# Designing an antibody against a lipoyl-binding domain

The target is a lipoyl-binding domain-containing protein from Bacillaceae. Its binding site spans strands and loops, mixing glutamates with aromatic and other nonpolar side chains.

Target sequence: MLAEQVISPCHGEVKEVFVHNGDYIYEWETLFVIKGEETEAEVSIGISGNVKKLYIKKGDRVAPKMVLATLEDDMVISGSD

Starting antibody Fv: VH: QVQLVQSGAEVKKPGSSVKVSCKASGGRLRLFTISWVRQAPGQGLEWMGWISSIRGITNYAQKFQGRVIITADESSNTAYMELNSLKSEDTAVYYCAKVGGLDFDPSTGEGNLELAIWGQGTMVTVSS VL: DIVLTQTPLSLPVSLGDQASISCRSSQSLLNLFGDNSLHWYLQKPGQSPKLLIYKASNRASGVPDRFSGSGSGTDFTLKISRVEAEDLGVYFCSQGKHRGTITFGAGTKLELK

Computed backbone of the complex, before any changes:
């Protein structure tokens, strides 16, 4: 299965990056802030796991559906310690 | 897995204040936007406001402006909602909830603001 | 302010029925991101609300395929293809577009005949 992709919702410039390659993230944590002409988007994803590859840095220009990062979904099954 | 655990039920007198806590586990509150919603007995849902630590801003529903204070404490990973000058009609269950992917335009206020993860609720009863 | 009108307010069903709930917004919920900012929640008796559908048509994690959302702009529908006992409760639509605010519909109670 391919790693999960985090994509940009809009055109803009990467204002903030809160993660690095290899970081563990929790579901719905904000990963990036993208500042557009009329928008400012917080980008998150509803899964947890490790950042497999980060493709962008602060100051980069992005477009809708552009892949910003890939995550390796963790395999932890809910209901165990 | 992100969970939101709220403080216990409270009984308050009219004119007093209440401060409800919402502790996040399985995530970092500084990267969340937390919204507060209440539900009076037998009634629907009523949004009160949210806090975004990333943006350093709060947004309050007009009905609660001036009475509600929403804060976040990163060191304890806990958000708070304080409601002042309580009245009997403030008797309700108070929920905190994590906003999902917040696409937000500060100039227009447009966004999505789905409430992806909810706390268990805190009953606040206001009676004389 | 945006007003959300849910119909019906009460929807009695038999198990196995198809159910359909409407939410109508006083203003378009299509935002600058190209999303319809209309979301559906289920509140089962004695429980917190839970997100079912976000951005009109996307199922939240763990929501069965029998739930589907549709619509755009001002008119939205939640459908349940085959009602199960665990689906009983109150369904709320909400908007999250206008001025960074959240508004809820009045709710639709799905209950047994």
């Amino acid at each position: 299965m391919l790693a999960e992709q985090v994509i940009s919702p809009c055109h803009g410039e990467v204002k903030e990056v809160f993660v690095h390659n290899g970081d563990y993230i929790y579901e719905w944590e904000t990963l990036f802030v993208i500042k557009g002409e009329e928008t400012e988007a917080e980008v998150s994803i509803g899964i947890s796991g490790n950042v497999k590859k980060l493709y962008i840095k602060k100051g980069d220009r992005v477009a809708p559906k552009m892949v910003l990062a890939t995550l390796e979904d963790d395999m932890v099954i809910s209901g165990s310690d | 897995q992100v969970q939101l655990v709220q403080s216990g039920a409270e009984v308050k007198k009219p004119g007093s204040s209440v401060k409800v806590s919402c502790k996040a586990s399985g995530g970092r509150l500084r990267l969340f936007t937390i919204s507060w919603v209440r539900q009076a007995p037998g009634q629907g849902l009523e949004w009160m406001g949210w806090i975004s630590s990333i943006r350093g801003i709060t947004n309050y529903a007009q009905k609660f402006q001036g009475r509600v204070i929403i804060t976040a404490d990163e060191s304890s990973n806990t958000a708070y909602m304080e409601l002042n000058s309580l009245k009997s009609e403030d008797t309700a269950v108070y929920y905190c909830a994590k906003v999902g992917g917040l696409d937000f335009d500060p100039s227009t206020g447009e966004g999505n603001l789905e409430l992806a993860i909810w706390g268990q609720g805190t009953m606040v009863t206001v009676s004389s | 302010d945006i007003v959300l009108t849910q119909t019906p307010l009460s929807l009695p069903v038999s198990l196995g029925d198809q159910a359909s709930i409407s939410c109508r917004s006083s203003q378009s919920l299509l935002n600058l991101f190209g999303d319809n900012s209309l979301h559906w929640y289920l509140q089962k008796p004695g429980q917190s609300p839970k997100l079912l559908i976000y951005k009109a048509s996307n199922r939240a994690s763990g929501v069965p395929d029998r739930f589907s959302g549709s619509g755009s702009g001002t008119d939205f529908t939640l459908k349940i293809s085959r009602v199960e006992a665990e689906d009983l409760g109150v369904y709320f639509c909400s908007q999250g577009k206008h001025r960074g605010t959240i508004t809820f519909g009045a709710g639709t109670k799905l209950e047994l005949k």

H: and L: mark the antibody's heavy and light chains, each numbered sequentially; unprefixed residues are the target's. All structures and outcomes here are computed, not measured. Each step modifies the reference, the best design so far.

## H:R28V, H:S52P and H:G100Y

In CDR-H1, H:R28 forms a salt bridge with E29. H:S52 grazes E42, and H:G100 lies near W28 and S44. What follows from valine, proline and tyrosine here?

The variant is predicted to bind much more weakly, and is dropped. It has no reliable pose, though lost charge pairing, backbone strain or crowding could each contribute.

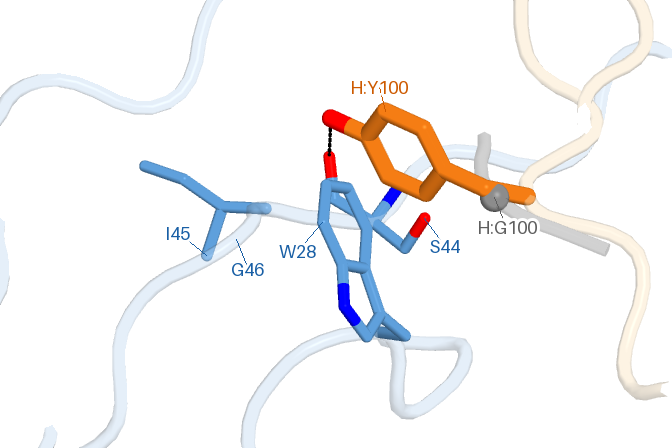
H:G100Y beside W28, S44 and G46, with the old residue gray, the new orange and the target blue. Here and below, any dashes link polar atoms that lie close in one sampled model; the text follows the consensus of the predictions, so the two can differ.

## H:L29F, H:S53L, H:I54L and H:D103I

H:I54, in CDR-H2, rests against F18 and T30. H:D103 skirts P9, A41 and E42, while H:L29 and H:S53 make no lasting contact. How does this more hydrophobic set fare?

It is predicted to bind more tightly and becomes the reference. The pose shifts: H:L54 meets E40 and E42, H:I103 meets P9, and H:G100's backbone hydrogen-bonds to S44. Removing an aspartate near glutamates may ease repulsion.

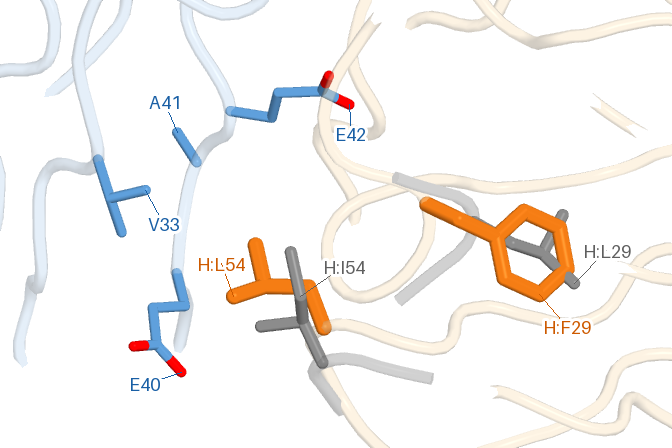
H:I54L and H:L29F with V33, E40, A41 and E42, the old binder overlaid on the new pose.

## H:L31V and L:G34E

H:L31 nestles against F18, T30 and V33, and L:G34 brushes K65. What do a shorter side chain and an added acid bring?

Weaker binding is predicted, so the reference stays. H:V31 no longer reaches V33, and L:E34 forms no steady pair with K65. The smaller hydrophobic contact may explain the loss.

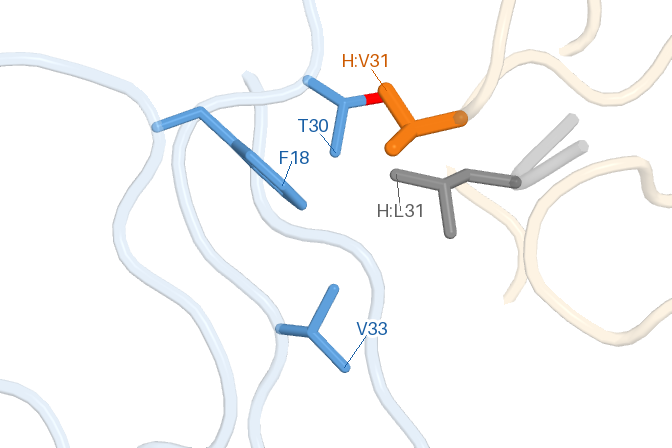
H:L31V beside F18, T30 and V33.

## H:R30N, H:G100F and H:L102F

H:R30 grazes F18. In CDR-H3, H:G100 hydrogen-bonds to S44 and H:L102 skims E40, A41 and E42. How do an asparagine and two phenylalanines affect binding?

This design is predicted to bind far more weakly and is set aside. No dependable pose emerges. A ring replacing glycine may crowd the loop, but the cause is unresolved.

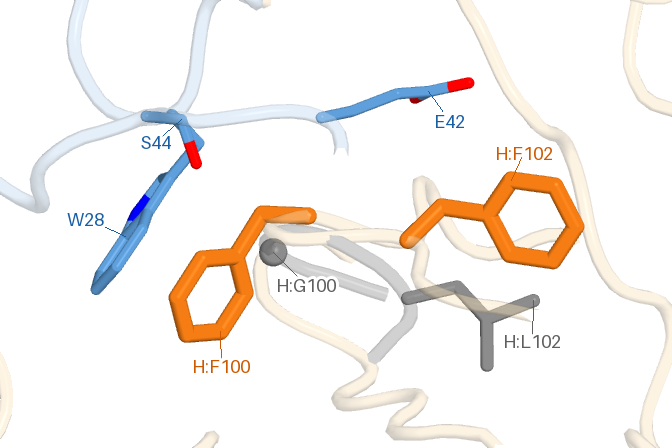
H:G100F and H:L102F with W28, E42 and S44.

## H:L54K and H:G101E

H:L54 lies against E40 and E42, and H:G101 sits near E42 and S44. What happens when both gain a charge?

Predicted binding is much weaker, and neither substitution is kept. The pose is uncertain. Lysine could complement the glutamates, but H:E101 may be repelled by E42 or restrict the loop.

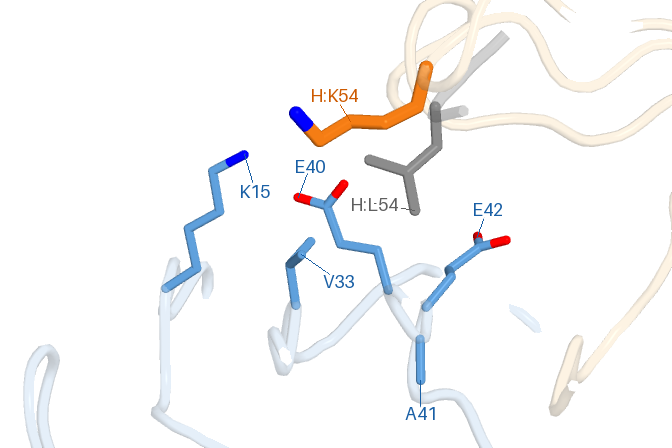
H:L54K with V33, E40 and E42, the variant overlaid on the earlier pose.

## H:L31I, H:G100A and L:L32I

H:L31 contacts F18, T30 and V33, H:G100 bonds to S44, and L:L32 has no stable partner. How much do these conservative substitutions matter?

The variant is predicted to bind much more weakly, leaving the reference unchanged. Without a credible pose, the reason is unclear; altered branching or an extra methyl might disturb a close fit.

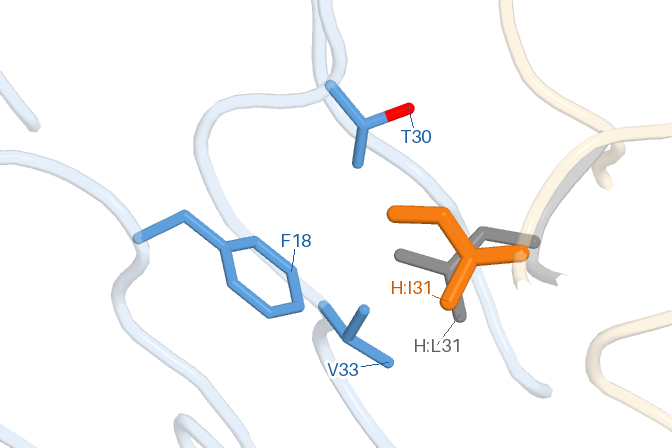
H:L31I beside F18, T30 and V33.

## H:L54I, H:G100A and H:E110D

H:L54 touches E40 and E42, H:G100 bonds to S44, and H:E110 makes no steady contact. What does restoring isoleucine do alongside two small changes?

The design is predicted to bind more weakly and is discarded. H:I54 reaches F18, T30, V33 and E42. H:A100 touches W28 but loses the S44 bond, while H:E114 and L:L51 leave W28. The methyl may disrupt packing around that tryptophan.

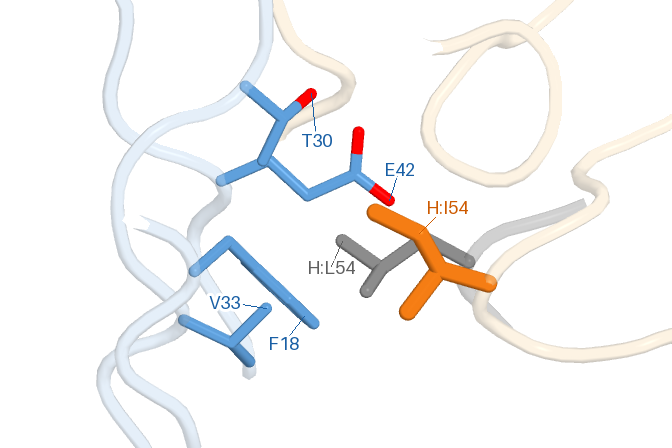
H:L54I with F18, T30, V33 and E42, the old binder overlaid on the new pose.

## H:L54F, H:V99I, H:I103Y and L:S61D

H:L54 meets E40 and E42, H:V99 grazes E42, and H:I103 rests on P9. In CDR-L2, L:S61 touches E27 and shares a backbone hydrogen bond with G46. What comes of three larger side chains and an aspartate?

Predicted binding is about the same, so the reference stands. H:F54 contacts F18 and V33, H:Y103 contacts A41, and H:R55 pairs with E40, but L:D61 loses the G46 bond. Gains and losses may cancel.

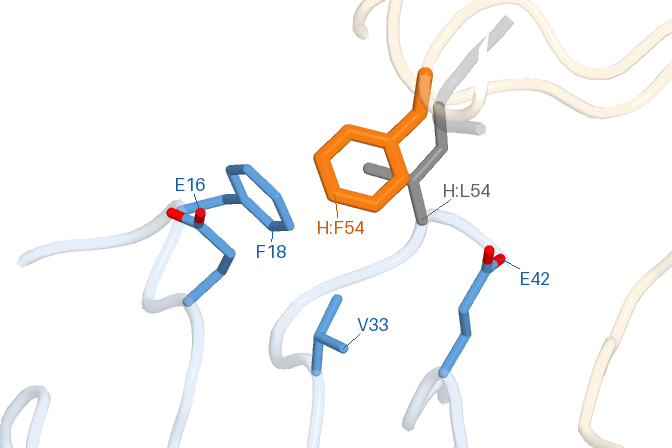
H:L54F with F18, V33 and E42, the old binder overlaid on the new pose.

## H:F32Y, H:E114Q and L:S61D

H:F32 brushes E42, H:E114 lies against W28, and L:S61 engages E27 and G46. What is the effect of adding a hydroxyl, removing one charge and introducing another?

Tighter binding is predicted, and all three carry forward. In a shifted pose, H:R55 gains a salt bridge to E40 and H:F104 pairs with E40's backbone, although H:G100 releases S44. H:Q114 keeps W28, and its neutrality may suit this acidic target.

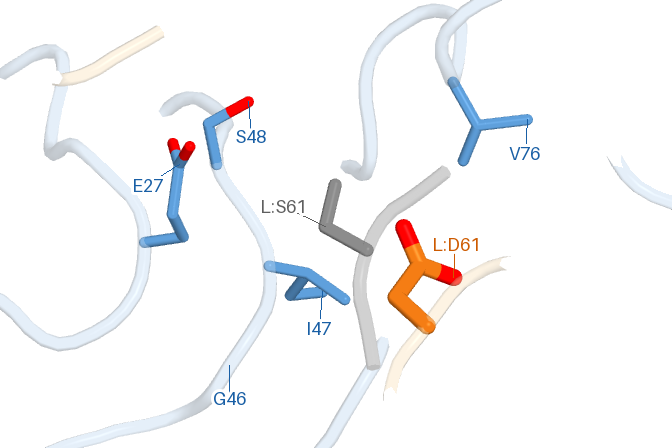
L:S61D near E27, G46 and I47.

## H:R28V, H:A116I and L:D61F

H:R28 pairs with E29, leans on F18 and hydrogen-bonds to F18's backbone. H:A116 touches W28, and L:D61 grazes G46. How do three hydrophobic replacements compare?

They are predicted to make binding far weaker and are rejected. H:V28 retains only a backbone hydrogen bond to E29, H:I116 still touches W28, and L:F61 finds no partner. Losing arginine's reach and charge is the likeliest cause.

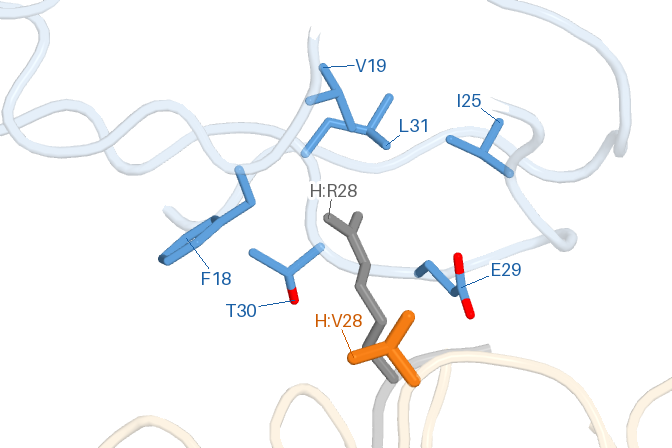
H:R28V beside F18, E29 and T30.

## H:R55Y, H:G100Y and H:S107D

H:R55 forms salt bridges with E40 and E42, H:G100 skims W28, and H:S107 skims E38. What do two tyrosines and an aspartate do?

This variant is predicted to bind much more weakly, so the reference remains. Its pose is unreliable. Tyrosine cannot form salt bridges, and crowding at H:100 or repulsion from E38 may add to the cost.

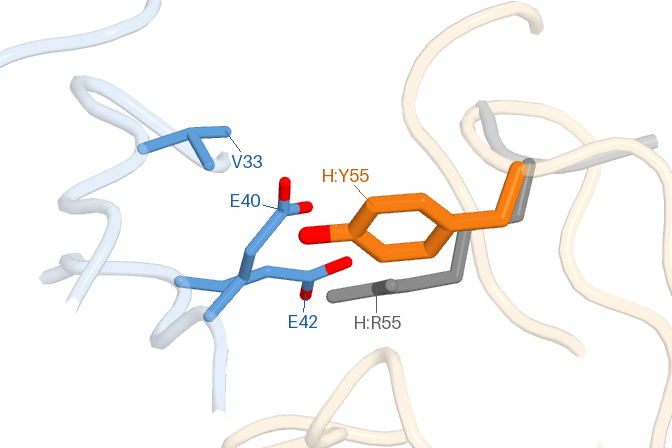
H:R55Y beside V33, E40 and E42.

## H:T33S and L:R99G

Neither H:T33, in CDR-H1, nor L:R99, in CDR-L3, holds a steady target contact. What does trimming them change?

The design is predicted to bind about as tightly and is not adopted. H:S33 brushes E42 and H:G101's backbone bonds to S44, apparently with little net benefit.

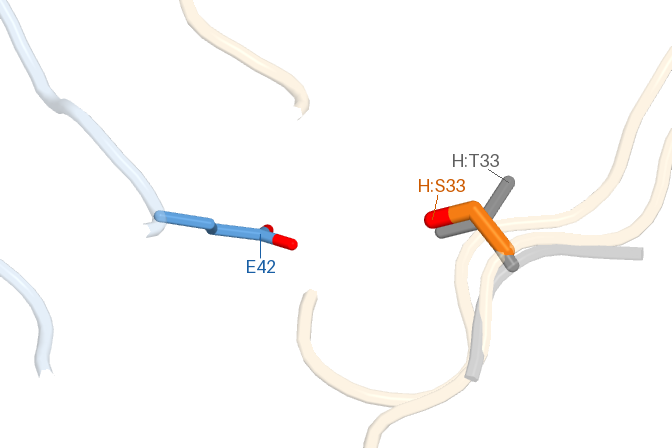
H:T33S near E42.

## H:G27E, H:L31S and L:F33L

H:G27 grazes Y26 and E29, H:L31 rests on F18, and L:F33, in CDR-L1, covers C10 and T39. How does the interface respond to an acid and two smaller side chains?

Much weaker binding is predicted, and the variant is dropped. H:S31 trades F18 for a backbone hydrogen bond to T30, and L:L33 only skims its patch. New polar contacts, including H:R28 with D23, seemingly cannot offset the lost packing.

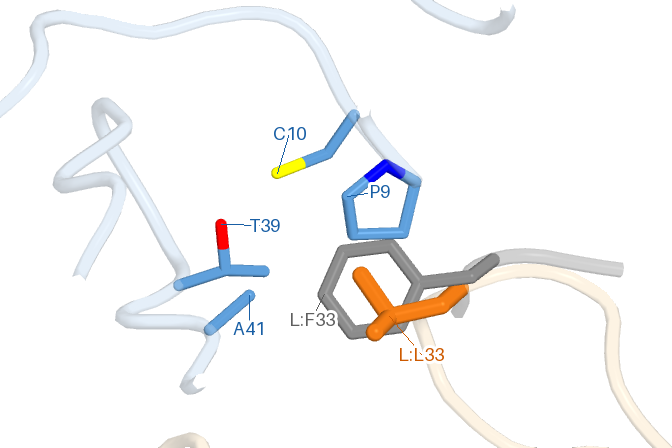
L:F33L beside P9, C10, T39 and A41.

## H:T33S, H:G111A and L:R99G

H:T33, L:R99 and the CDR-H3 residue H:G111 all lack steady contacts. What happens when alanine joins the earlier pair of substitutions?

The design is predicted to bind more tightly and becomes the reference. H:L102 gains a backbone hydrogen bond with E42, and L:D61 meets I47. Since the pair alone changed little, H:G111A appears to make the difference here. It has no steady contact itself, so it may act by stiffening the loop.

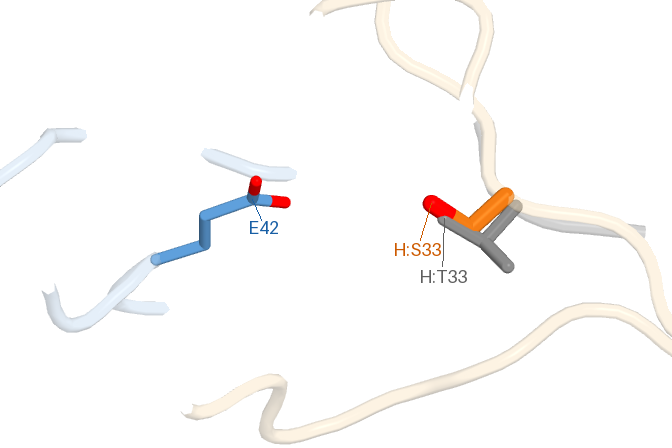
H:T33S near E42.

## H:L102F and L:S37Y

H:L102 lies against E42 and pairs with its backbone, while L:S37 has no lasting contact. What do two aromatic rings bring?

Binding is predicted to be tighter, and both are kept. H:F102 preserves both interactions, H:R55 now also lies against E42, and L:F33 reaches H11. L:Y37 stays off the target but might support nearby loops. The earlier loss involving H:L102F may therefore reflect its companions or a different pose.

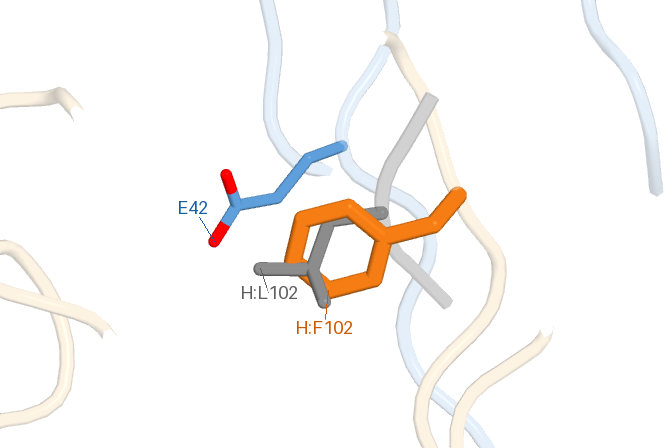
H:L102F beside E42.

## The resulting design

This last reference is the best overall, with a confidently modelled interface and predicted binding far tighter than at the start.

Its sequence: VH: QVQLVQSGAEVKKPGSSVKVSCKASGGRFRLYSISWVRQAPGQGLEWMGWISLLRGITNYAQKFQGRVIITADESSNTAYMELNSLKSEDTAVYYCAKVGGFIFDPSTGEANLQLAIWGQGTMVTVSS VL: DIVLTQTPLSLPVSLGDQASISCRSSQSLLNLFGDNYLHWYLQKPGQSPKLLIYKASNRADGVPDRFSGSGSGTDFTLKISRVEAEDLGVYFCSQGKHGGTITFGAGTKLELK

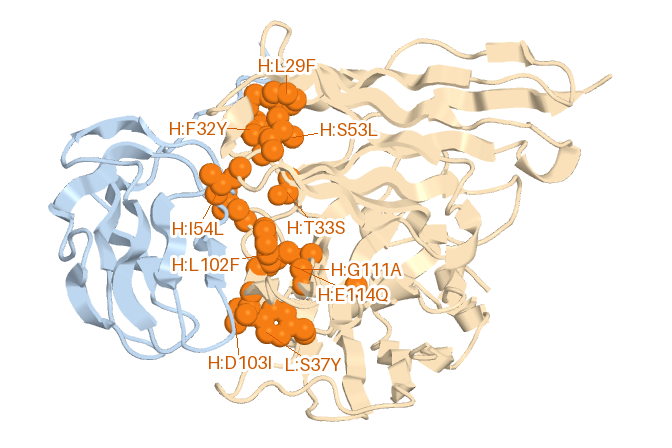
The final complex, target pale blue and binder pale orange, with changed side chains as orange spheres.

## What this target wants

The predictions favor arginines facing the glutamates: H:R28 at E29, and H:R55 at E40 and E42. They also favor nonpolar cover, with H:L31 and H:L54 on F18, H:I103 on T39, and aromatic L:F33 on C10 and H11. W28 is surrounded by uncharged side chains from H:Q114, H:A116, H:I117, L:L51 and L:Y54, while H:K98 hydrogen-bonds to its backbone.

CDR-H3 binds through its own backbone, with H:G101 bonded to S44, H:F102 to E42 and H:F104 to E40. Alanine at H:111 may steady that arrangement.

The modelled results argue against removing either arginine, replacing H:L31, shrinking L:F33, putting an acid at H:101, or adding any side chain at H:100. These substitutions always came with others, so their individual costs remain inferences.